# Changes to an antibody Fv against a Treponema DUF3791 protein

The target is a DUF3791 domain-containing protein from Treponema.

Target sequence: MNESMQITFMQLRIIRMFAQKMNNSISQAASLLYENGALNFIRQCFDSLHLEGDEGVYEDVERFLNAKGVTVNA

Starting Fv, with heavy chain (HC) and light chain (LC) each numbered sequentially: VH: QVQLQQPGAELVKPGASVKVSCKASGYTITNNFMYWVKQRPGQGLEWIGRIYPDGGYINYNQKFKGKATLTVDKSSSTAYMQLSSLTSEDSAVYYCAIQILSPYIDVSYWGQGTSVTVSS VL: DIVMTQSQKFMSTSVGDRVSVTCKASQNVDNYVAWYQQKPGQSPKALIYSASNRVSGVPDRFTGSGSGTDFTLTISNVQSEDLAEYFCQQSYSSRNTFGAGTKLELK

Co-folded model of the target and the binder:
Amino acid sequence: MNESMQITFMQLRIIRMFAQKMNNSISQAASLLYENGALNFIRQCFDSLHLEGDEGVYEDVERFLNAKGVTVNA
Amino acid sequence: QVQLQQPGAELVKPGASVKVSCKASGYTITNNFMYWVKQRPGQGLEWIGRIYPDGGYINYNQKFKGKATLTVDKSSSTAYMQLSSLTSEDSAVYYCAIQILSPYIDVSYWGQGTSVTVSS
Amino acid sequence: DIVMTQSQKFMSTSVGDRVSVTCKASQNVDNYVAWYQQKPGQSPKALIYSASNRVSGVPDRFTGSGSGTDFTLTISNVQSEDLAEYFCQQSYSSRNTFGAGTKLELK
């Protein structure tokens, strides 16, 4: 599996985690992350993020969104 | 060709602050996380925190929240860690590091360390 | 925080031996463990990431293994330049933590 596919799978796992924790649809979570640059953040930092468990990656993405002023419901 | 240049030593008084620099050369400092690590003499490594410069998000070890402040000056490719309210417990060697470890790209660069000594 | 325990602070060995440095996590960290080598007066050097992947340029006598809570760095055919301190690190959580280190000494 090449790096591009691994990045995509990480993005999808994180989208799913956000959808579940926000009680939103997958489509809504995907739009939120895409529109606020979180998917690009995952791609740019993949070589560091893939060394973390999914909860760790989720926390990093959550902090990224919070730094941009995006509110994420707990 | 990537180098992380740190000052060798800082001597400071208790209660004061110190700002440790980490100048990156041969590397665009905004590409990934910059990590900061503490090592006391004869002891192991302790993660302080990391900063992603292109958004300003910082992830601190809870133990160092309020003690350490991480910043980056993108124009000079220099990362900074400020330690406040210094005590003897803060005497240590401090490293900055870039770690990108994958089957596709494995890059691990560490500064040479800054020895911070807190003495009255 | 996740505690990484290296139960052996010192290990004595001879050139040519096989040694194993162990590390135990206080909770499951899957395979998100790295190993570092540090020689006196030098900064740490990454050897292994994701429990078993060797960093480029690291000799194949260094092997990482384990998952979950129990991890091992094995050095086969120990060389004099391998006499150093070895640290494990977990990155399972965003608050990475290190073991206290194991110093490999020559008999």

All structures and effects on binding are computed rather than measured, reflecting how a prediction model judges the interface.

## HC Asn59 to Lys, HC Leu101 to Asn

With HC Asn59 to Lys and HC Leu101 to Asn, predicted affinity falls below that of the starting design, the first incumbent. HC Asn59 originally rests against target Arg63, while HC Leu101 touches target Leu51 and makes a backbone hydrogen bond to His50. The variant cannot be placed reliably. Lysine beside arginine, or a polar amide against leucine, could be responsible.

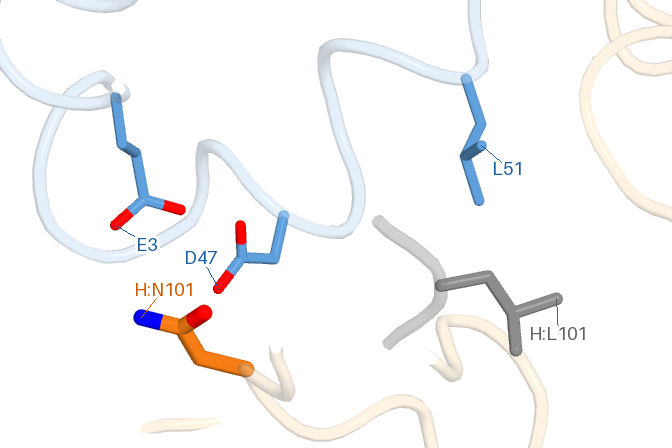
HC Leu101 to Asn, overlaid on the earlier pose, with the old side chain gray, the new one orange, and target Glu3, Asp47 and Leu51 blue. Here and below, any dashes link polar atoms that lie close in one sampled model; only those that persist from model to model count as bonds in the text.

## LC Tyr32 to Trp, LC Ser91 to Tyr

Pairing LC Tyr32 to Trp with LC Ser91 to Tyr gives a poorer predicted binder. LC Tyr32 covers target Leu51, Glu52 and Gly53 in the incumbent, and LC Ser91 hydrogen-bonds to that leucine's backbone. The new pose is uncertain, but both replacements are larger and may crowd this stretch.

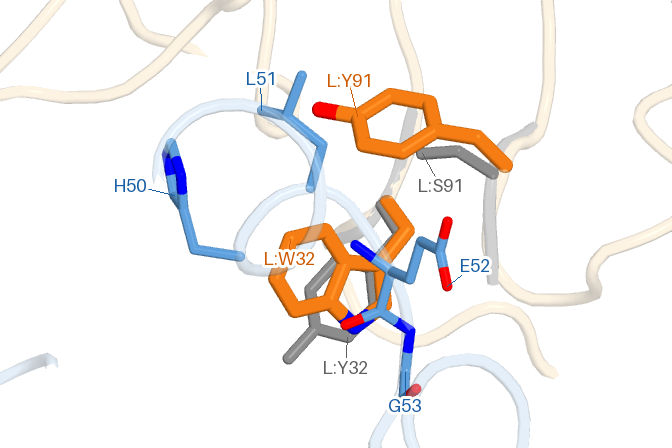
LC Tyr32 to Trp and Ser91 to Tyr, overlaid on the earlier pose beside target His50, Leu51, Glu52 and Gly53.

## HC Asp54 to Glu

HC Asp54 to Glu leaves predicted affinity about level, so the incumbent stays. The aspartate only grazes target Gln44, and the longer glutamate finds no lasting partner, as might be expected of a conservative change at the rim.

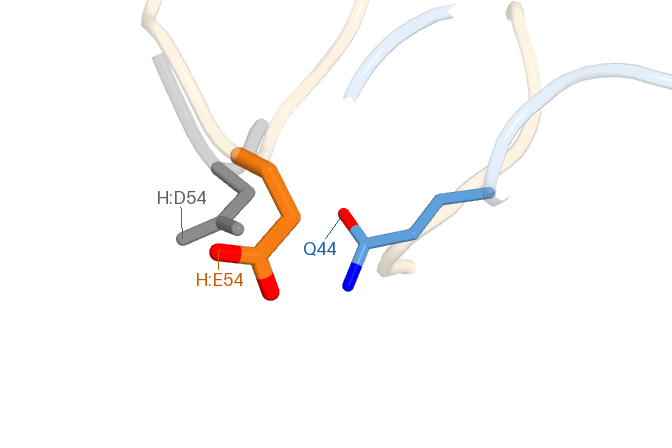
HC Asp54 to Glu near target Gln44.

## HC Tyr104 to Phe, LC Tyr32 to Gly

The variant carrying HC Tyr104 to Phe and LC Tyr32 to Gly is predicted to bind more weakly. It has no dependable pose. HC Tyr104 lacks a steady contact in this incumbent, so suspicion falls on removing the LC ring that covers target Leu51 through Gly53, though neither change is tested alone.

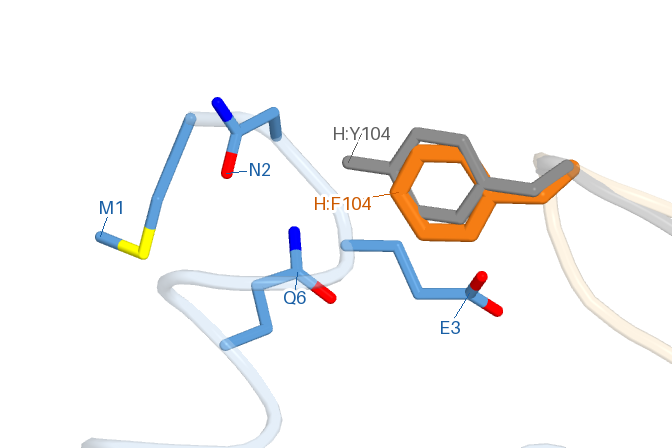
HC Tyr104 to Phe with target Met1, Asn2, Glu3 and Gln6.

## HC Tyr35 to Asn, HC Leu101 to Tyr

HC Tyr35 to Asn plus HC Leu101 to Tyr comes out ahead in the prediction, and both are carried forward. HC Tyr101 keeps the backbone bond to target His50 and the packing against Leu51, while HC Tyr52 gains contact with target Phe64. Neither residue at HC 35 steadily touches the target. The ring at HC 101 may fit better, or the smaller Asn35 may let neighboring loops settle.

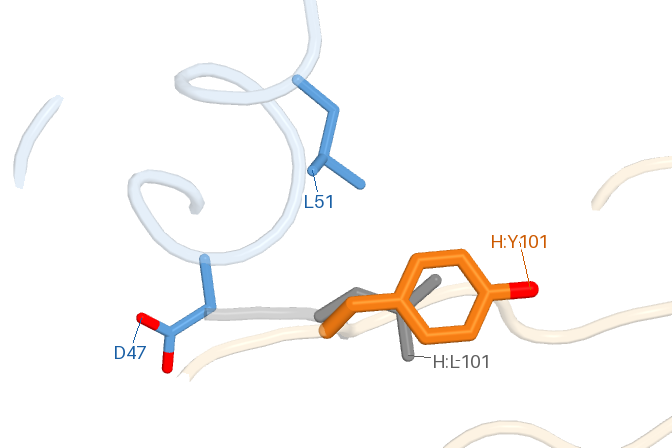
HC Leu101 to Tyr beside target Asp47 and Leu51.

## HC Asn32 to Asp, HC Tyr57 to Trp

Changing HC Asn32 to Asp and HC Tyr57 to Trp lowers predicted affinity. The incumbent's asparagine touches target Cys45 and hydrogen-bonds to Ser48; its tyrosine bonds to target Asp60 and leans on Arg63. No clear pose emerges for the variant. Plausible costs are the lost tyrosine hydroxyl and an added negative charge near an acidic surface.

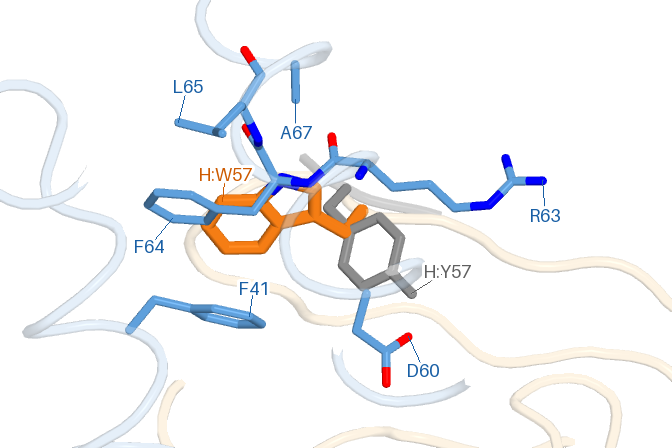
HC Tyr57 to Trp, overlaid on the earlier pose near target Phe41, Asp60, Arg63 and Phe64.

## LC Ser91 to Tyr

On its own, LC Ser91 to Tyr makes a far poorer predicted binder. Serine's short side chain allows a close hydrogen bond to the backbone of target Leu51. A tyrosine ring probably cannot fit that space, although the variant's placement is too uncertain to show a clash.

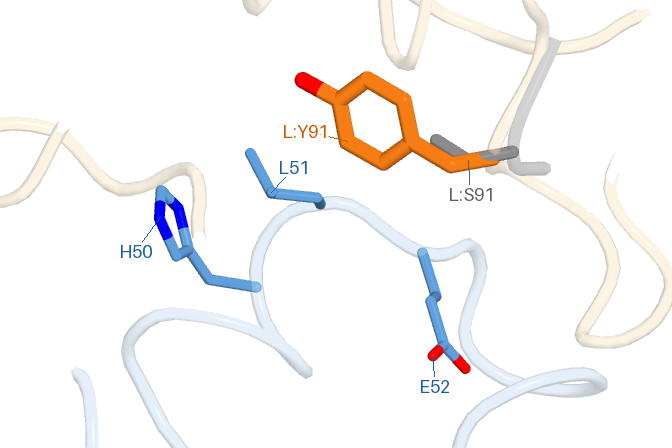
LC Ser91 to Tyr, overlaid on the earlier pose beside target His50, Leu51 and Glu52.

## HC Arg50 to Ile, HC Tyr52 to Ala

Predicted affinity falls steeply with HC Arg50 to Ile and HC Tyr52 to Ala. The arginine forms salt bridges to target Glu52 and Asp60. The tyrosine lies against target Phe41, Cys45 and Phe64 and hydrogen-bonds to Gln44. Stripped of both charge and ring, the variant finds no convincing pose; each loss's share is unknown.

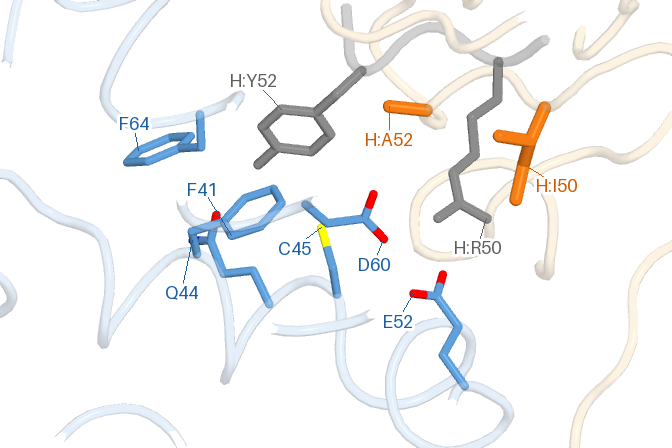
HC Arg50 to Ile and Tyr52 to Ala with target Phe41, Gln44, Cys45, Glu52, Asp60 and Phe64.

## LC Ser94 to Asp

With LC Ser94 to Asp, the Fv is predicted to bind much more weakly. The serine hydrogen-bonds to target Glu59. Aspartate would confront that carboxylate with another, so repulsion is a likely cause, though there is no trustworthy pose to confirm it.

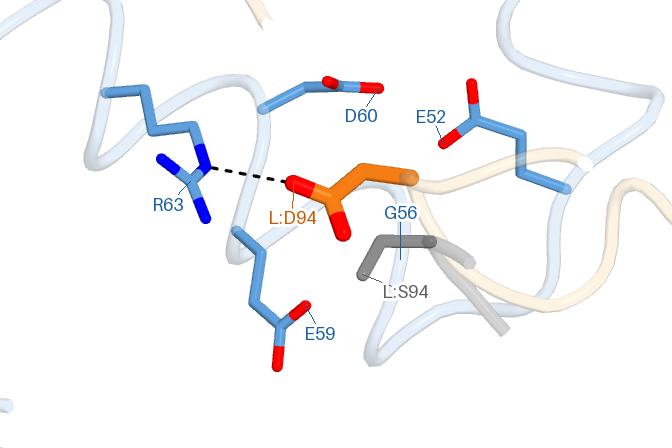
LC Ser94 to Asp near target Glu52, Gly56, Glu59, Asp60 and Arg63.

## LC Tyr32 to Trp

LC Tyr32 to Trp alone comes out far behind in the prediction. Tyrosine's fit over target Leu51, Glu52 and Gly53 gives way to an unresolved pose. Together with the earlier glycine variant, this suggests that the site suits a ring of about tyrosine's size.

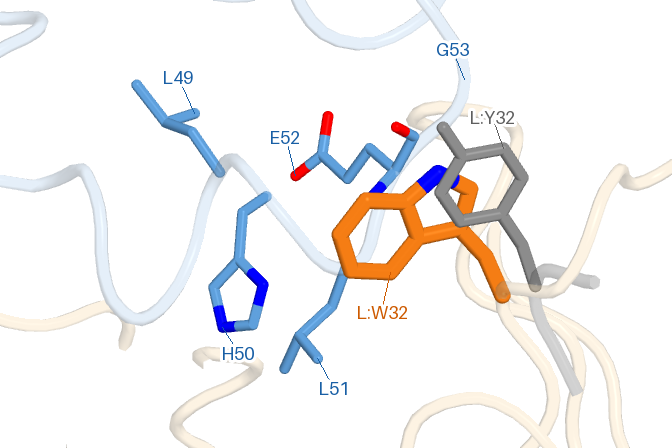
LC Tyr32 to Trp, overlaid on the earlier pose along target Leu49 through Gly53.

## HC Ile105 to Lys, LC Ser93 to Thr

Predicted affinity rises sharply with HC Ile105 to Lys and LC Ser93 to Thr, making this variant the incumbent. Where isoleucine only brushes target Asp47, lysine lies against it and forms a salt bridge. LC Thr93 skims target Gly56 and Glu59, where serine had no steady contact. Elsewhere, HC Tyr57 gains target Phe41 and HC Asn32 loses target Cys45. The new charge pair is the likeliest explanation, but it is not isolated.

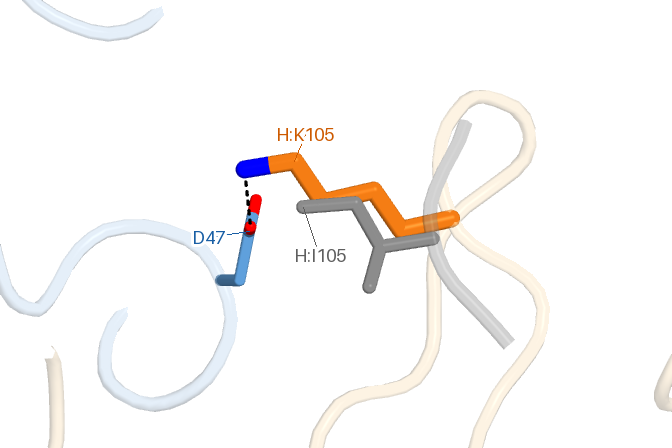
HC Ile105 to Lys beside target Asp47.

## HC Asn31 to Ser, HC Tyr52 to Leu

Combining HC Asn31 to Ser with HC Tyr52 to Leu yields a much poorer predicted binder. Either residue at HC 31 merely grazes target Gln44 and Cys45. Leucine keeps target Phe41 and Cys45 but misses Phe64. HC Tyr57 also loses both phenylalanines, and HC Gln99 its backbone bond to target Ser48. Despite new LC backbone bonds, the interface seems to need the ring at HC 52.

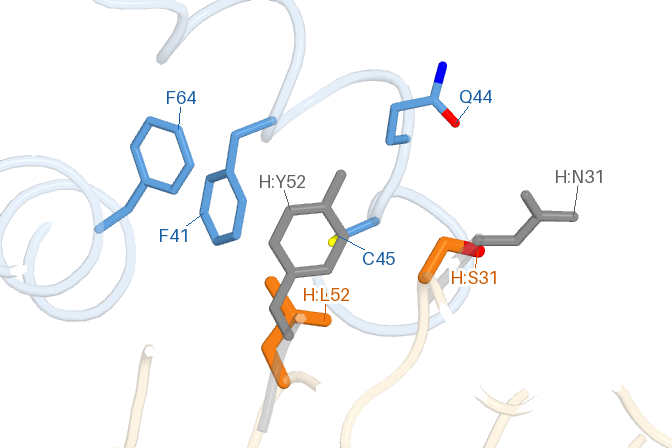
HC Tyr52 to Leu and Asn31 to Ser with target Phe41, Gln44, Cys45 and Phe64.

## HC Asn32 to Glu, LC Tyr92 to Phe

HC Asn32 to Glu with LC Tyr92 to Phe trails far behind in the prediction. The pose shifts: HC 32 trades its hydrogen bond to target Ser48 for a salt bridge to Lys68, and LC 92 leaves target Gly53 for Ser4 and Arg43. HC Tyr104 loses its incumbent contacts with target Met1, Glu3 and Gln6. The new salt bridge apparently cannot repay this disruption.

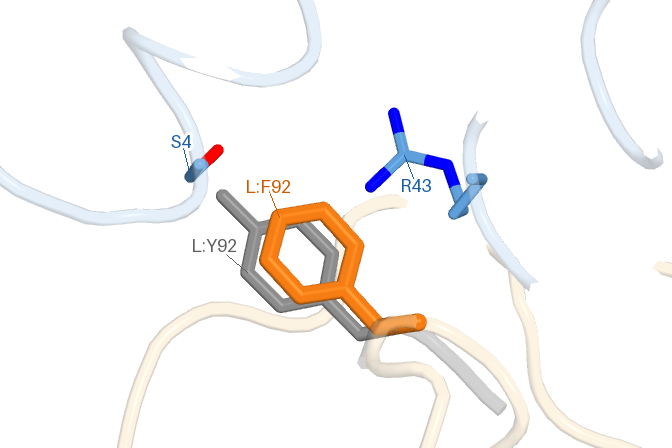
LC Tyr92 to Phe near target Ser4 and Arg43, with the old binder overlaid on the new pose.

## LC Asn96 to His

With LC Asn96 to His, the Fv is predicted to bind more tightly, and the change is kept. Asparagine has no steady partner, whereas histidine hydrogen-bonds to target Glu52, an acid also engaged by HC Arg50. LC Ser94 gains packing against target Gly56. The imidazole probably supplies the reach that the amide lacks.

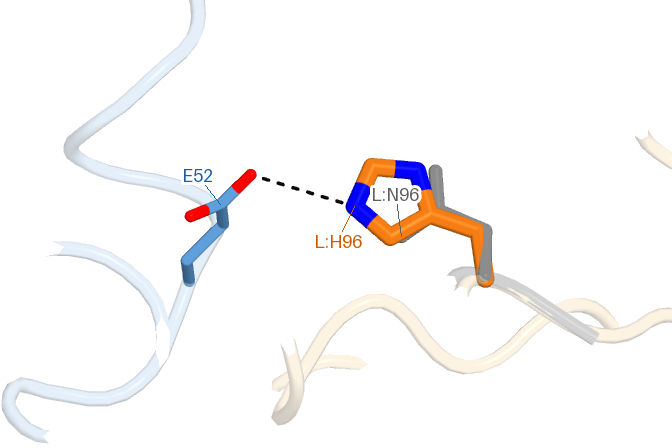
LC Asn96 to His beside target Glu52.

## HC Met34 to Ile, HC Ile100 to Lys

Predicted affinity drops with HC Met34 to Ile and HC Ile100 to Lys. HC 34 has no steady target contact either way. Lysine rests on target Asp47 as isoleucine does, without forming a salt bridge. HC Asn31 and Tyr101 gain hydrogen bonds, but HC Asn32 loses target Ser48 and HC Tyr57 loses target Phe41, which may outweigh them.

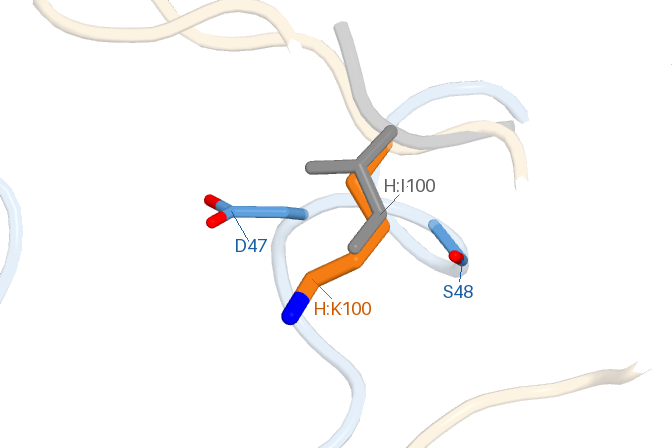
HC Ile100 to Lys near target Asp47 and Ser48.

## HC Gln99 to Lys

HC Gln99 to Lys produces a far poorer predicted binder. The backbone bond to target Ser48 survives, and LC Ser94 even adds contacts with target Glu59. The contacts do not explain this result.

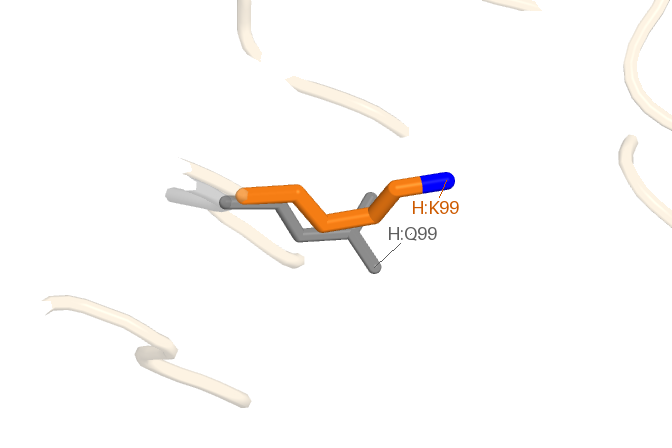
HC Gln99 to Lys, with no target residue close enough to draw.

## HC Asp54 to Gly, HC Ile100 to Lys

The variant with HC Asp54 to Gly and HC Ile100 to Lys comes out behind in the prediction. Glycine gives up a faint touch on target Phe64, and lysine again meets target Asp47 without a salt bridge. Despite gains elsewhere, HC Asn32 again loses target Ser48. The repeated pattern points to the lysine, though it is never tested alone.

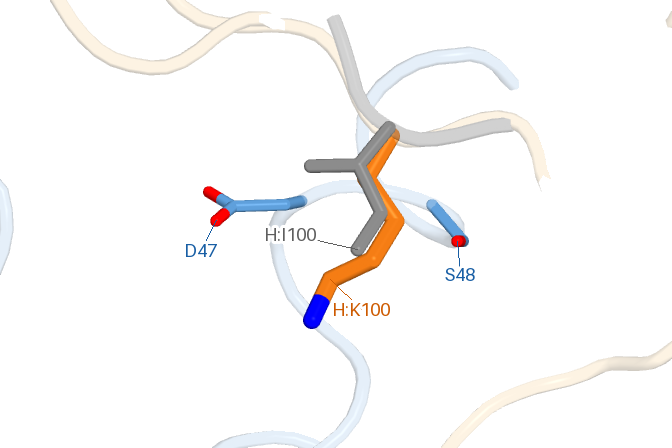
HC Ile100 to Lys in this variant, with target Asp47 and Ser48.

## HC Gly55 to Asp, HC Tyr57 to Glu

Changing HC Gly55 to Asp and HC Tyr57 to Glu sharply lowers predicted affinity. HC 55 stays marginal. The tyrosine spans target Phe41, Asp60, Arg63 and Phe64 and hydrogen-bonds to Asp60; glutamate reaches only Arg63 and Ala67. HC Phe33 also loses target Phe41 and Cys45. Lost aromatic packing and added charge near target Asp60 probably outweigh the new LC backbone bonds.

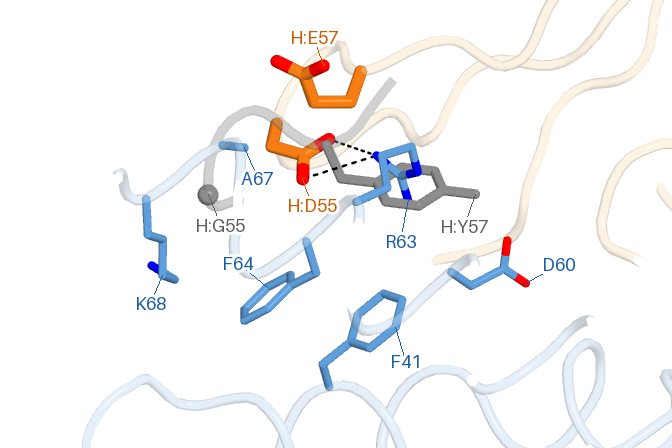
HC Tyr57 to Glu and Gly55 to Asp with target Phe41, Asp60, Arg63, Phe64, Ala67 and Lys68.

## The resulting design

The best design carries HC Tyr35 to Asn, Leu101 to Tyr and Ile105 to Lys, with LC Ser93 to Thr and Asn96 to His. It is predicted to bind much more tightly than the start, through a confidently modelled interface.

Final sequences: VH: QVQLQQPGAELVKPGASVKVSCKASGYTITNNFMNWVKQRPGQGLEWIGRIYPDGGYINYNQKFKGKATLTVDKSSSTAYMQLSSLTSEDSAVYYCAIQIYSPYKDVSYWGQGTSVTVSS VL: DIVMTQSQKFMSTSVGDRVSVTCKASQNVDNYVAWYQQKPGQSPKALIYSASNRVSGVPDRFTGSGSGTDFTLTISNVQSEDLAEYFCQQSYTSRHTFGAGTKLELK

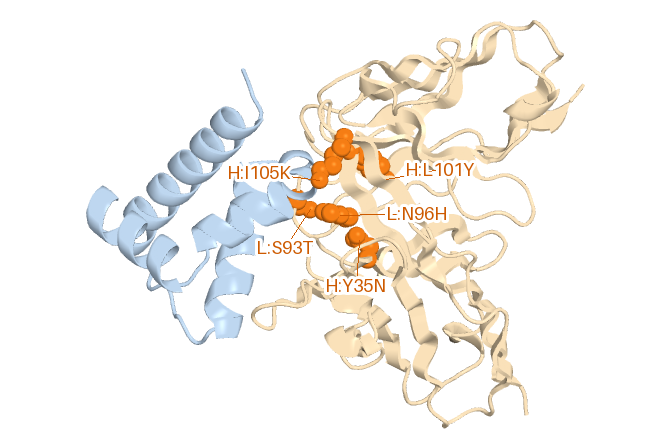
The final complex, with the target pale blue, the binder pale orange and side chains that differ from the start as orange spheres.

## What this target wants from a binder

The predictions favor aromatic rings at HC 33, 52 and 57 over the helical patch formed by target Phe41, Cys45 and Phe64. Around target Leu51, they favor tyrosines at HC 101 and LC 32, with a small hydrogen-bonding side chain at LC 91. HC Asn32 holds target Ser48, and HC Tyr104 meets the target's N-terminus.

The target's acids are best met by well-placed cations or hydrogen-bond donors: HC Arg50 for Glu52 and Asp60, HC Lys105 for Asp47, LC His96 for Glu52, and LC Ser94 for Glu59. Positive charge alone is not enough, since variants with lysine at HC 99 or 100 fall behind. The predictions also disfavor extra bulk at LC 32 or 91, an acid at LC 94 and, on the evidence of paired changes, acids at HC 32 or 57 and loss of the ring at HC 52.